The target is a single-stranded DNA-binding protein from Pseudomonadota, possibly just one domain of it: MSRINNEFRLTGRMGSDVEVIRPDGRDPIGKVSIAVESGYRDRTSGEYVPQTTWLDLTFYNPRHTERLEQHAGRGCEITVMGVIGKDVFDSKTRTNPDGSVAKDSRVTLNVSSLMLGRKPKGQDGDNHDSRSDGGQAPAGGYDDMSDDIPF

The starting design is a 69-residue minibinder: SKLEELLAEMKQEFRQFWQAELRDYRRMKAANGGSPEGQAQLRQERQLMRRHYDLHQEQVREIRARIAQ

Here is the predicted structure of the unmutated complex.
């Protein structure tokens, strides 16, 4: 069993290119909204009910932001894993009954691992030819992780 | 090199994804493996896991080819 009990894993499509925030003297922070398919089958009618949940991701690893800028964009599928956090900050307008500044908060999805998916076909352009897929895969891939593959 | 660092990071991150997917599959099999509905869910999960594995291997091969240039 995992020792970590605060974890998310999501696959979705980017709604726009990554937004990069560059705080003074600090590493850039990446922001991406993704569309996650969350549809279900209606128990009564048997029909599929499509549903999309939009979620906001935060990337603190500058290598993730660079990969998103260079190799991904709107419509790209990405898979992410990370930790759910919460930002707490002062309310701009509200105060507590005792007169102190009230707090607001926002749930954050802080990415620790990023796997880029395939780009949409229209984004890759129209390639032909060289159908030789350059398919010499070298031996010795990631084999130590496949000892329990169910397929 | 930048490509070699990218490759190492991609492999480490995929290891984390794969371990999480295996954990969830084993739990699903233990909880649901005795019914036809559970077997259908397990098949769908294996297909998804296979897609993720194949895509990762394809991306690894692409980066390795670029490093060899």
């Amino acid at each position: 069993m995992s020792r970590i009990n605060n974890e998310f894993r999501l696959t979705g499509r980017m709604g726009s290119d990554v937004e990069v925030i560059r705080p003074d003297g600090r590493d850039p922070i990446g922001k991406v909204s993704i569309a996650v398919e969350s549809g279900y089958r209606d128990r009564t009618s048997g029909e599929y009910v499509p549903q999309t949940t939009w979620l906001d991701l935060t990337f603190y690893n500058p290598r993730h932001t660079e990969r998103l800028e260079q190799h991904a964009g709107r419509g790209c599928e990405i898979t992410v894993m990370g930790v759910i956090g919460k930002d707490v900050f002062d309310s701009k307008t509200r105060t507590n009954p005792d007169g102190s500044v009230a707090k607001d908060s926002r749930v954050t999805l802080n990415v620790s691992s990023l796997m880029l998916g395939r780009k949409p076909k229209g984004q890759d352009g129209d390639n032909h030819d060289s159908r030789s897929d350059g398919g010499q895969a070298p031996a010795g891939g990631y084999d130590d992780m496949s000892d329990d593959i169910p397929f | 090199s930048k490509l070699e660092e990218l490759l190492a990071e991609m492999k480490q991150e995929f290891r984390q994804f794969w371990q999480a997917e295996l954990r969830d599959y084993r739990r699903m099999k233990a909880a649901n493996g005795g019914s036809p509905e559970g077997q259908a869910q397990l098949r769908q999960e294996r297909q998804l896991m296979r897609r993720h594995y194949d895509l990762h291997q394809e991306q690894v091969r692409e980066i390795r080819a670029r490093i060899a240039q």

The site centres on target strands carrying Arg9, Thr79, Met81 and Ser113 to Leu116. It also includes a helix bearing Arg63, His64 and Arg67, and the flexible-looking tail that ends in Phe151. The binder addresses it with two helices.

Every structure and outcome here comes from computation, and nothing has been measured at the bench. Each trial mutates the incumbent, the best design so far, and is judged against it.

## Trial 1

What happens when E21K reverses a charge on the binder's first helix?

Result: The mutation is predicted to be deleterious, and the starting design remains the incumbent. Glu21 lies against target Arg9, whereas the lysine variant cannot be placed with confidence. A positive charge beside that arginine probably brings repulsion.

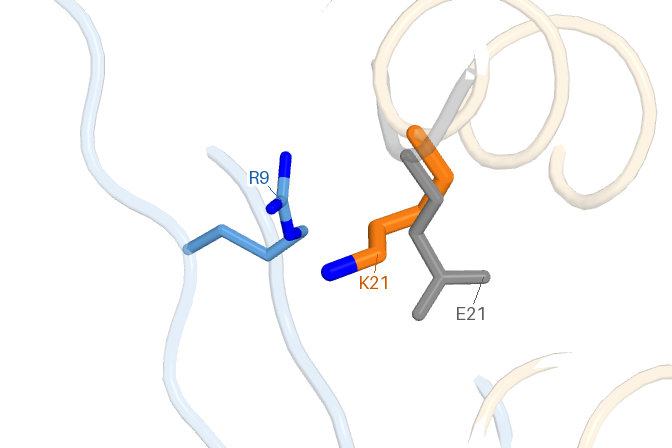
E21K beside target Arg9, with the old side chain gray, the new one orange and target residues blue. Only one of the repeated predictions is pictured each time, with dashes for its possible hydrogen bonds; the description keeps to bonds found in a majority of the models.

## Trial 2

How does the binder fare with R15H and A20L in the first helix and E58H in the second?

Result: It is a poorer predicted binder, with no reliable pose, and the incumbent stays. Arg15 and Glu58 form salt bridges with target Asp144 and Arg118, which a mostly uncharged histidine would struggle to replace. Leucine also adds bulk where Ala20 grazes target Glu7, Arg9 and Met81. Any of these could be responsible.

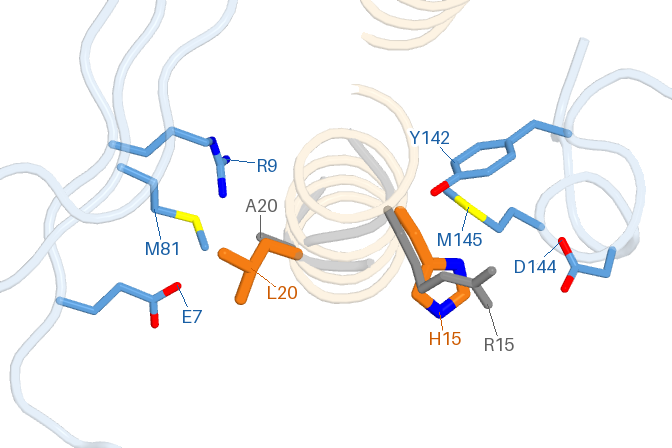
R15H and A20L with target Glu7, Arg9, Met81, Asp144 and Met145.

## Trial 3

What follows from E9Y, E13Y and F17N, on successive turns of the first helix?

Result: The set is predicted to be deleterious and is dropped. In the incumbent, Glu9 hydrogen-bonds to target Asn61, Glu13 engages target His64, Arg67 and the Leu114 backbone, and Phe17 covers the strands. The variant has no dependable placement, plausibly because it gives up acidic groups and a nonpolar contact together.

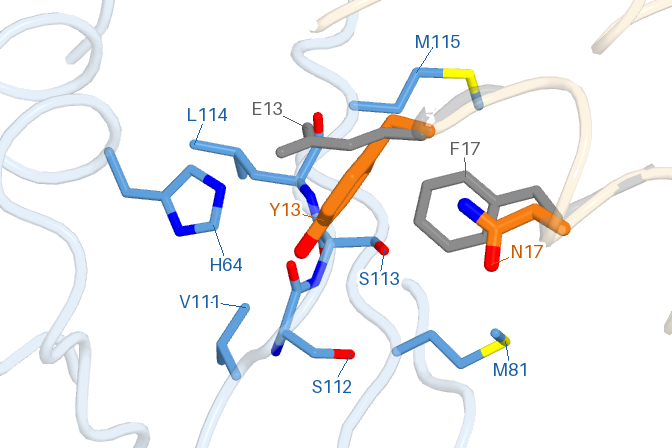
E13Y and F17N with target His64, Met81 and Ser113 to Met115.

## Trial 4

What about R23P in the first helix, with Y53L and L55F in the second?

Result: This is a poorer predicted binder, so nothing is kept. Arg23 pairs with target Glu7, Tyr53 brushes target Phe151, and Leu55 rests against target Gly117 and Arg118. The variant's pose is uncertain. Proline, which removes the charge and tends to break helices, is a reasonable suspect but is not tested alone.

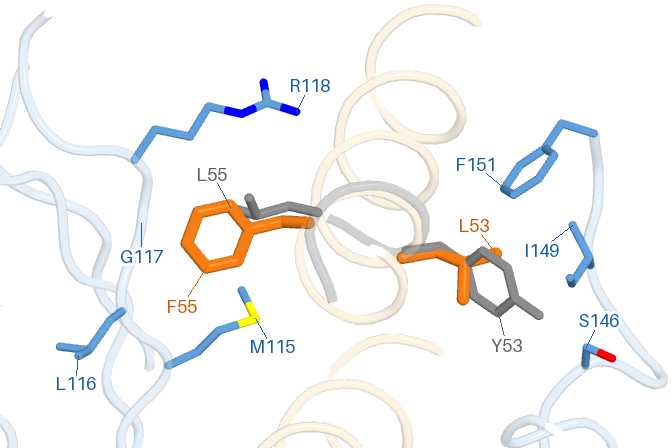
L55F and Y53L with target Met115 to Arg118 and Phe151.

## Trial 5

Do the conservative first-helix mutations Q12N and R23K make a difference?

Result: They are predicted to be neutral, leaving the incumbent in place. Neither Gln12 nor Asn12 holds a steady contact. Lys23 lacks the salt bridge that Arg23 makes with target Glu7, and binder Glu13 loses its hydrogen bond to the target Leu114 backbone. Both interactions seem dispensable here.

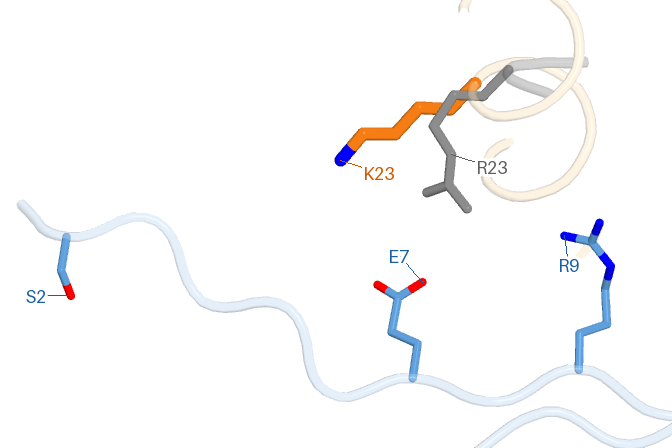
R23K with target Ser2, Glu7 and Arg9.

## Trial 6

What does F17L do in the middle of the first helix?

Result: It gives a far better predicted binder and becomes the incumbent. Phe17 spreads across target Arg9, Thr79 to Met81 and Ser113 to Met115, while Leu17 touches just Arg9 and Thr79. Binder Leu55 also gains contact with target Met115. The smaller nonpolar side chain may let the helices settle more comfortably against the strands. Touching more residues need not mean fitting better.

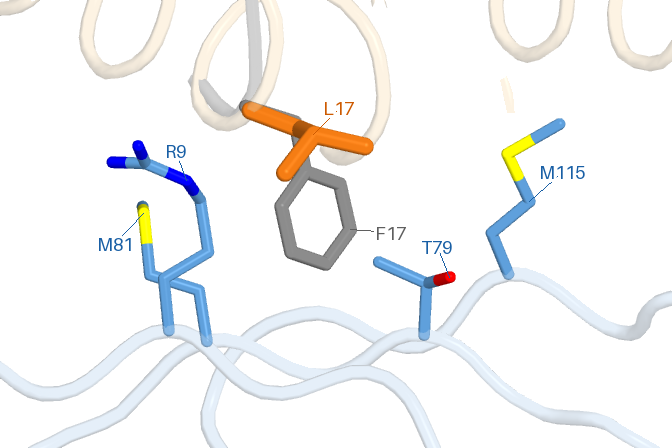
F17L with target Arg9, Thr79, Met81 and Met115.

## Trial 7

How does M10N, earlier in the same helix, compare?

Result: The mutation is predicted to be strongly deleterious and is discarded. Met10 only skims target Arg67, so its contacts do not explain why the variant loses a reliable pose. Methionine may support the binder's own fold, since asparagine is polar and less suited to a helix.

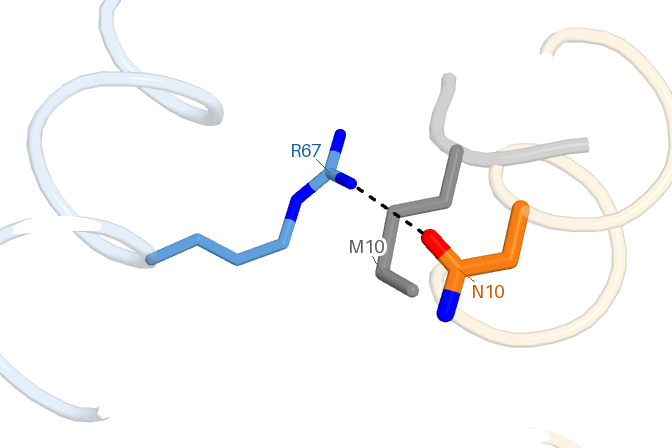
M10N beside target Arg67.

## Trial 8

What comes of enlarging a second-helix ring with Y53W?

Result: The predicted effect is neutral, and the incumbent holds. Tyr53 lies against target Phe151. Trp53 keeps that contact and reaches target Pro138, Ala139 and Met145, while binder Met49 meets target Pro150. Extra contact with this probably mobile tail appears to buy little.

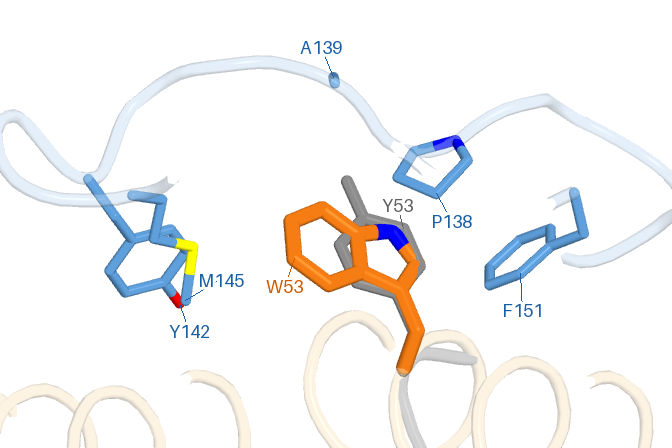
Y53W with target Pro138, Ala139, Met145 and Phe151.

## Trial 9

How do E13N, W18N and D24F act together along the first helix?

Result: They make a much poorer predicted binder, which is set aside. Glu13 and Asp24 form salt bridges with target Arg67 and Arg9, and Trp18 leans on target Met145 and Ile149. The variant removes both charges and the large ring, and cannot be positioned with confidence. Each mutation's share is unknown.

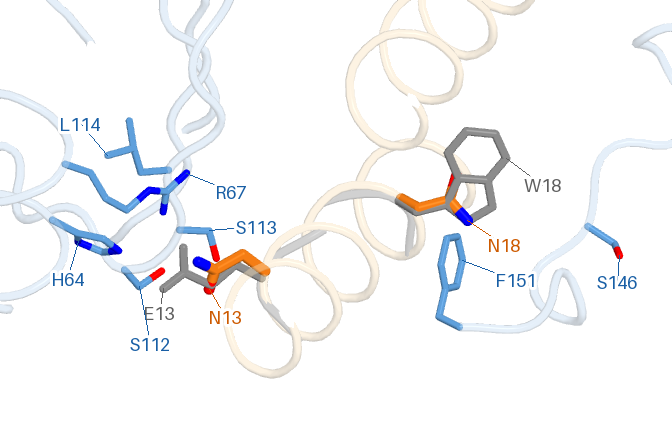
E13N and W18N with target His64, Arg67, Leu114 and Phe151.

## Trial 10

What if the first helix takes E13D and E21Q?

Result: The pair is predicted to be beneficial and joins Leu17 in the incumbent. Asp13 preserves the glutamate's salt bridge to target Arg67 and its hydrogen bonds to His64 and the Leu114 backbone, and now also nestles against Leu114. Gln21 has less contact with target Arg9 than Glu21 did, and binder Met49 reaches target Phe151. The shorter acid may fit more snugly, but neither mutation is isolated.

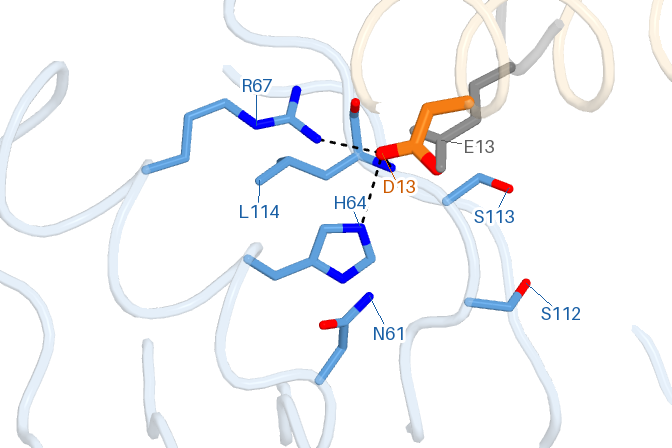
E13D with target His64, Arg67, Ser113 and Leu114.

## Trial 11

What is the effect of K2R, E9G and D24E, spread along the first helix?

Result: The combination is predicted to be deleterious and is not retained. Arg2 keeps the lysine's salt bridge to target Glu66 and adds a hydrogen bond to Gln70. Gly9, however, forfeits the glutamate's links to target Arg63, His64 and Arg67, and Glu24 loses the aspartate's salt bridge to target Arg9. Binder Leu17 also parts from that arginine. These losses, perhaps with glycine loosening the helix, seem to outweigh the gain.

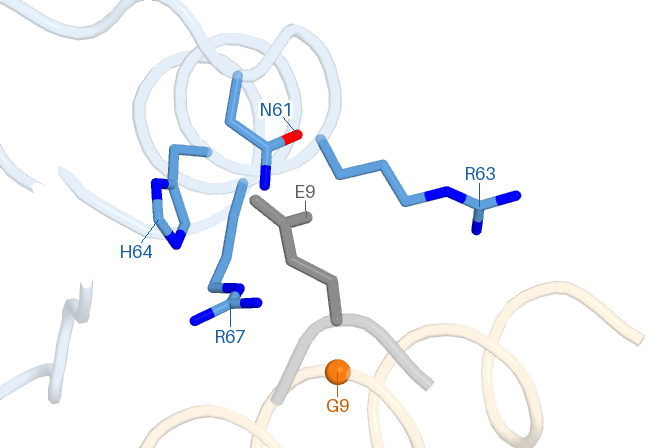
E9G with target Asn61, Arg63, His64 and Arg67.

## Trial 12

How does the second helix respond to R50F and L55E?

Result: Predicted binding is essentially unchanged, so the incumbent stands. Phe50 meets target Phe151, as Arg50 does. Glu55 keeps the leucine's contact with target Arg118, but loses Met115 and Gly117 and sits near the like-charged Glu77. Binder Arg51 gains a salt bridge to that same Glu77, so gains and losses may cancel.

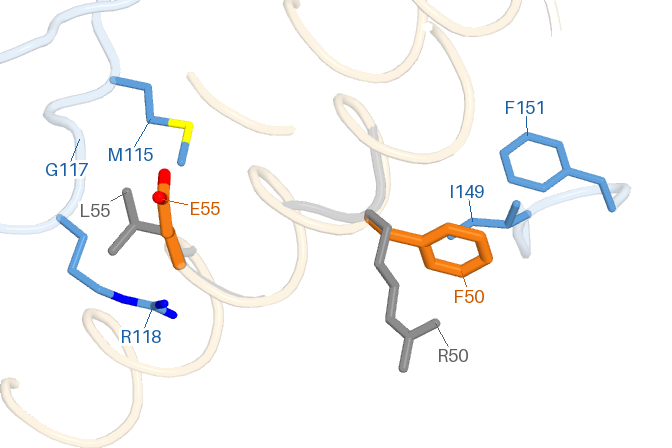
L55E and R50F with target Met115, Gly117, Arg118 and Phe151.

## Trial 13

Does it matter if R26V and R43W replace an arginine in each helix?

Result: The pair is neutral in the prediction and is not adopted. Arg26 only grazes target Asp148, Val26 has no lasting partner, and position 43 has none before or after. Binder Met49 slips off target Phe151 without evident cost.

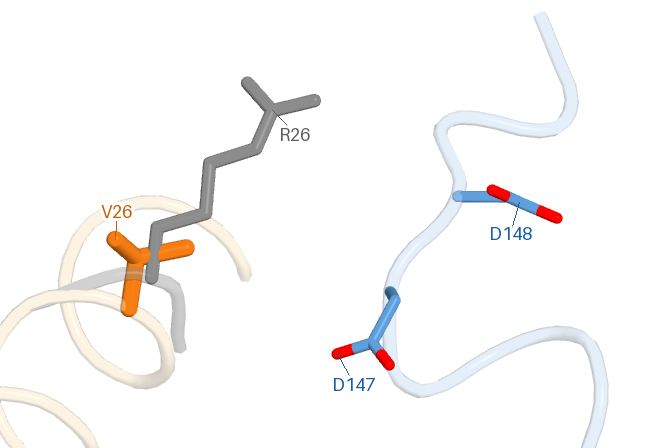
R26V near target Asp147 and Asp148.

## Trial 14

And what does R43A do alone in the second helix?

Result: It is predicted to be neutral, and the incumbent continues. Neither arginine nor alanine steadily touches the target, though binder Gln21 moves against target Arg9. With tryptophan also tolerated, position 43 appears to have little say in the interface.

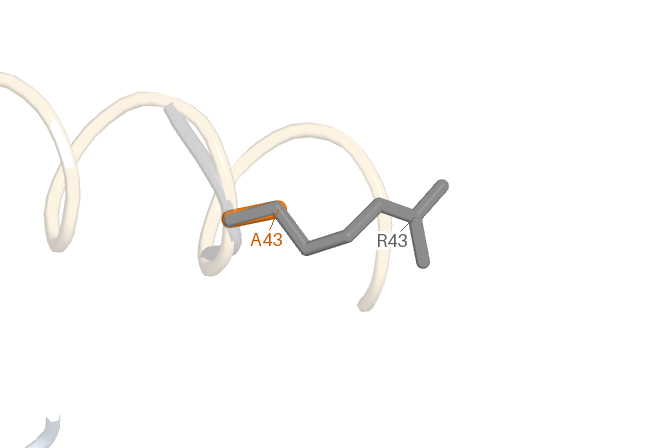
R43A, with no target residue close enough to be drawn.

## Trial 15

What happens when M10N is paired with A20S in the first helix?

Result: The variant is a poorer predicted binder and goes no further. Ser20 keeps the alanine's contact with target Met81 and adds hydrogen bonds to target Glu7 and Arg9. Asn10, like methionine, merely brushes target Arg67. Its earlier showing makes M10N the likelier liability, though the incumbent has since changed.

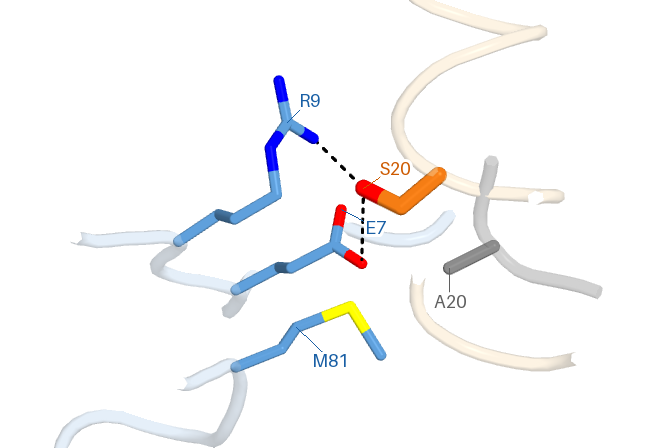
A20S with target Glu7, Arg9 and Met81.

## Trial 16

How does A20I fare at the same position?

Result: It is predicted to be strongly deleterious, and Ala20 stays. Ile20 touches target Met81 as alanine does, and binder Gln21 and Glu45 even gain contacts with target Arg9. The contacts do not account for the drop. A bulky, branched side chain may be hard to accommodate here.

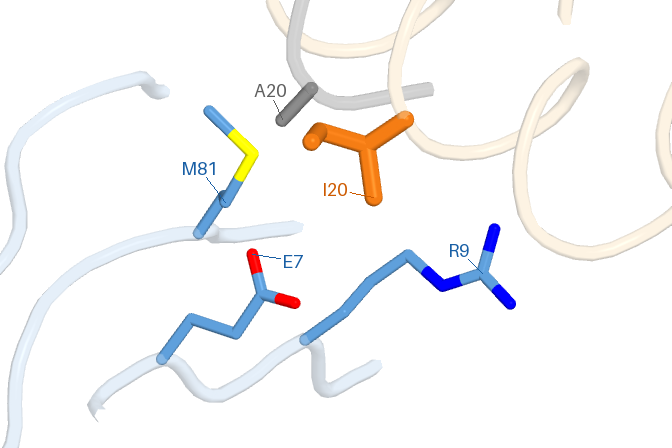
A20I with target Glu7, Arg9 and Met81.

## Trial 17

What about placing a charge there with A20D?

Result: This gives a far poorer predicted binder, and the incumbent is retained. Ala20 rests against target Met81, while the aspartate variant has no trustworthy pose. Target Arg9 might offer a partner, but a carboxylate close to target Glu7 and the nonpolar Met81 probably costs more than it gains.

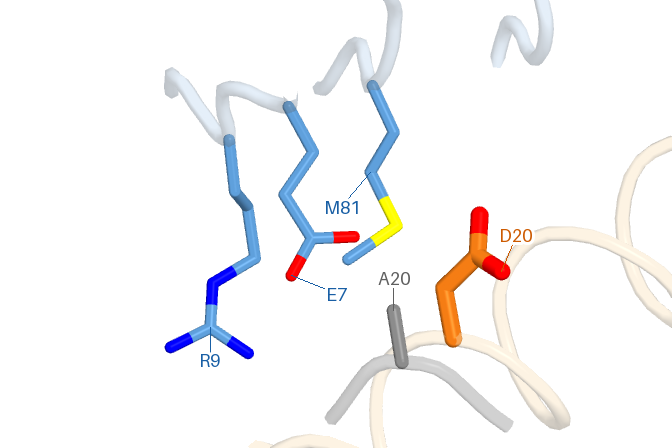
A20D with target Glu7, Arg9 and Met81.

## Trial 18

What follows from W18F in the first helix and Q59T in the second?

Result: Together they are predicted to be deleterious, and neither is kept. Phe18 retains the tryptophan's contacts with target Ile149 and Phe151 and adds Met145. Thr59 loses the hydrogen bond that Gln59 makes to the target Leu116 backbone, although binder His52 gains one to target Thr79. Threonine's shorter reach is a plausible cause, but the smaller ring could also contribute.

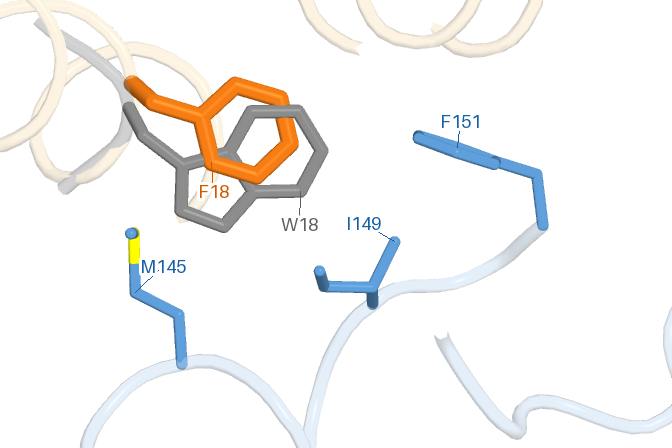
W18F with target Met145, Ile149 and Phe151.

## Trial 19

How does A20S fare alongside the second-helix mutations L55I and E62D?

Result: The variant is a better predicted binder and becomes the incumbent. Ser20 trades the alanine's contact with target Met81 for hydrogen bonds to target Glu7 and Arg9. Ile55 stays against target Gly117 and Arg118 but leaves Met115, and position 62 has no steady contact either way. Binder Arg51 gains a salt bridge to target Glu77, while approaching the like-charged Arg118. The serine's bonds are an attractive explanation, though the credit cannot be divided.

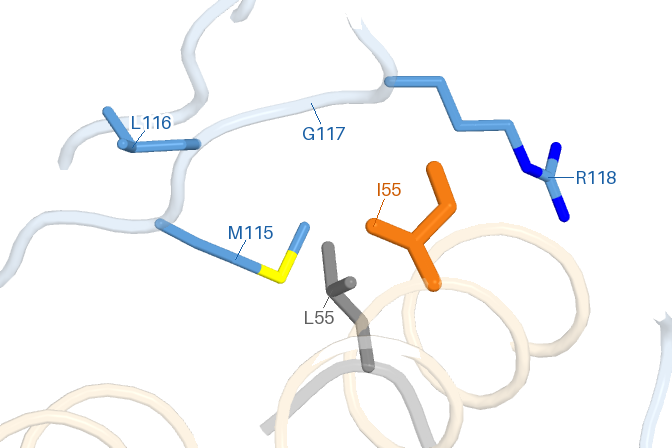
L55I with target Met115, Leu116, Gly117 and Arg118.

## What the predictions favor

The best design carries E13D, F17L, A20S, E21Q, L55I and E62D. It has a confidently modelled interface and is a far better predicted binder than the starting design.

Its sequence is: SKLEELLAEMKQDFRQLWQSQLRDYRRMKAANGGSPEGQAQLRQERQLMRRHYDIHQEQVRDIRARIAQ

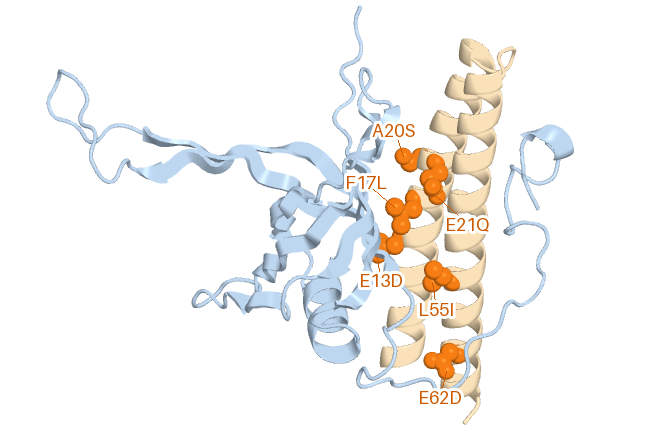
The whole final complex, with the target pale blue, the binder pale orange and side chains that differ from the start as orange spheres.

On the first helix, the predictions favor acidic side chains at binder positions 9 and 13, facing target His64 and Arg67. Position 17 suits a medium-sized nonpolar residue against the strands, and leucine there is the only gain traced to a single mutation. Around target Glu7 and Arg9, they favor a small uncharged residue at binder position 20, such as serine, with glutamine at 21 and aspartate at 24.

On the second helix, the best design sets His52 against target Met115, Ile55 against target Gly117 and Arg118, and Gln59 within reach of the target Leu116 backbone. Binder Trp18 and Tyr53 meet target Phe151, but enlarging position 53 brings no predicted benefit. Binder positions 12, 26 and 43 appear tolerant.

The predictions argue against bulk or negative charge at binder position 20, lysine at 21, and asparagine in place of Met10, despite that residue's slight contact with the target. Less certainly, since these mutations come only in groups, they discourage removing the acids at 9 and 13, shortening Gln59 or putting proline into the first helix.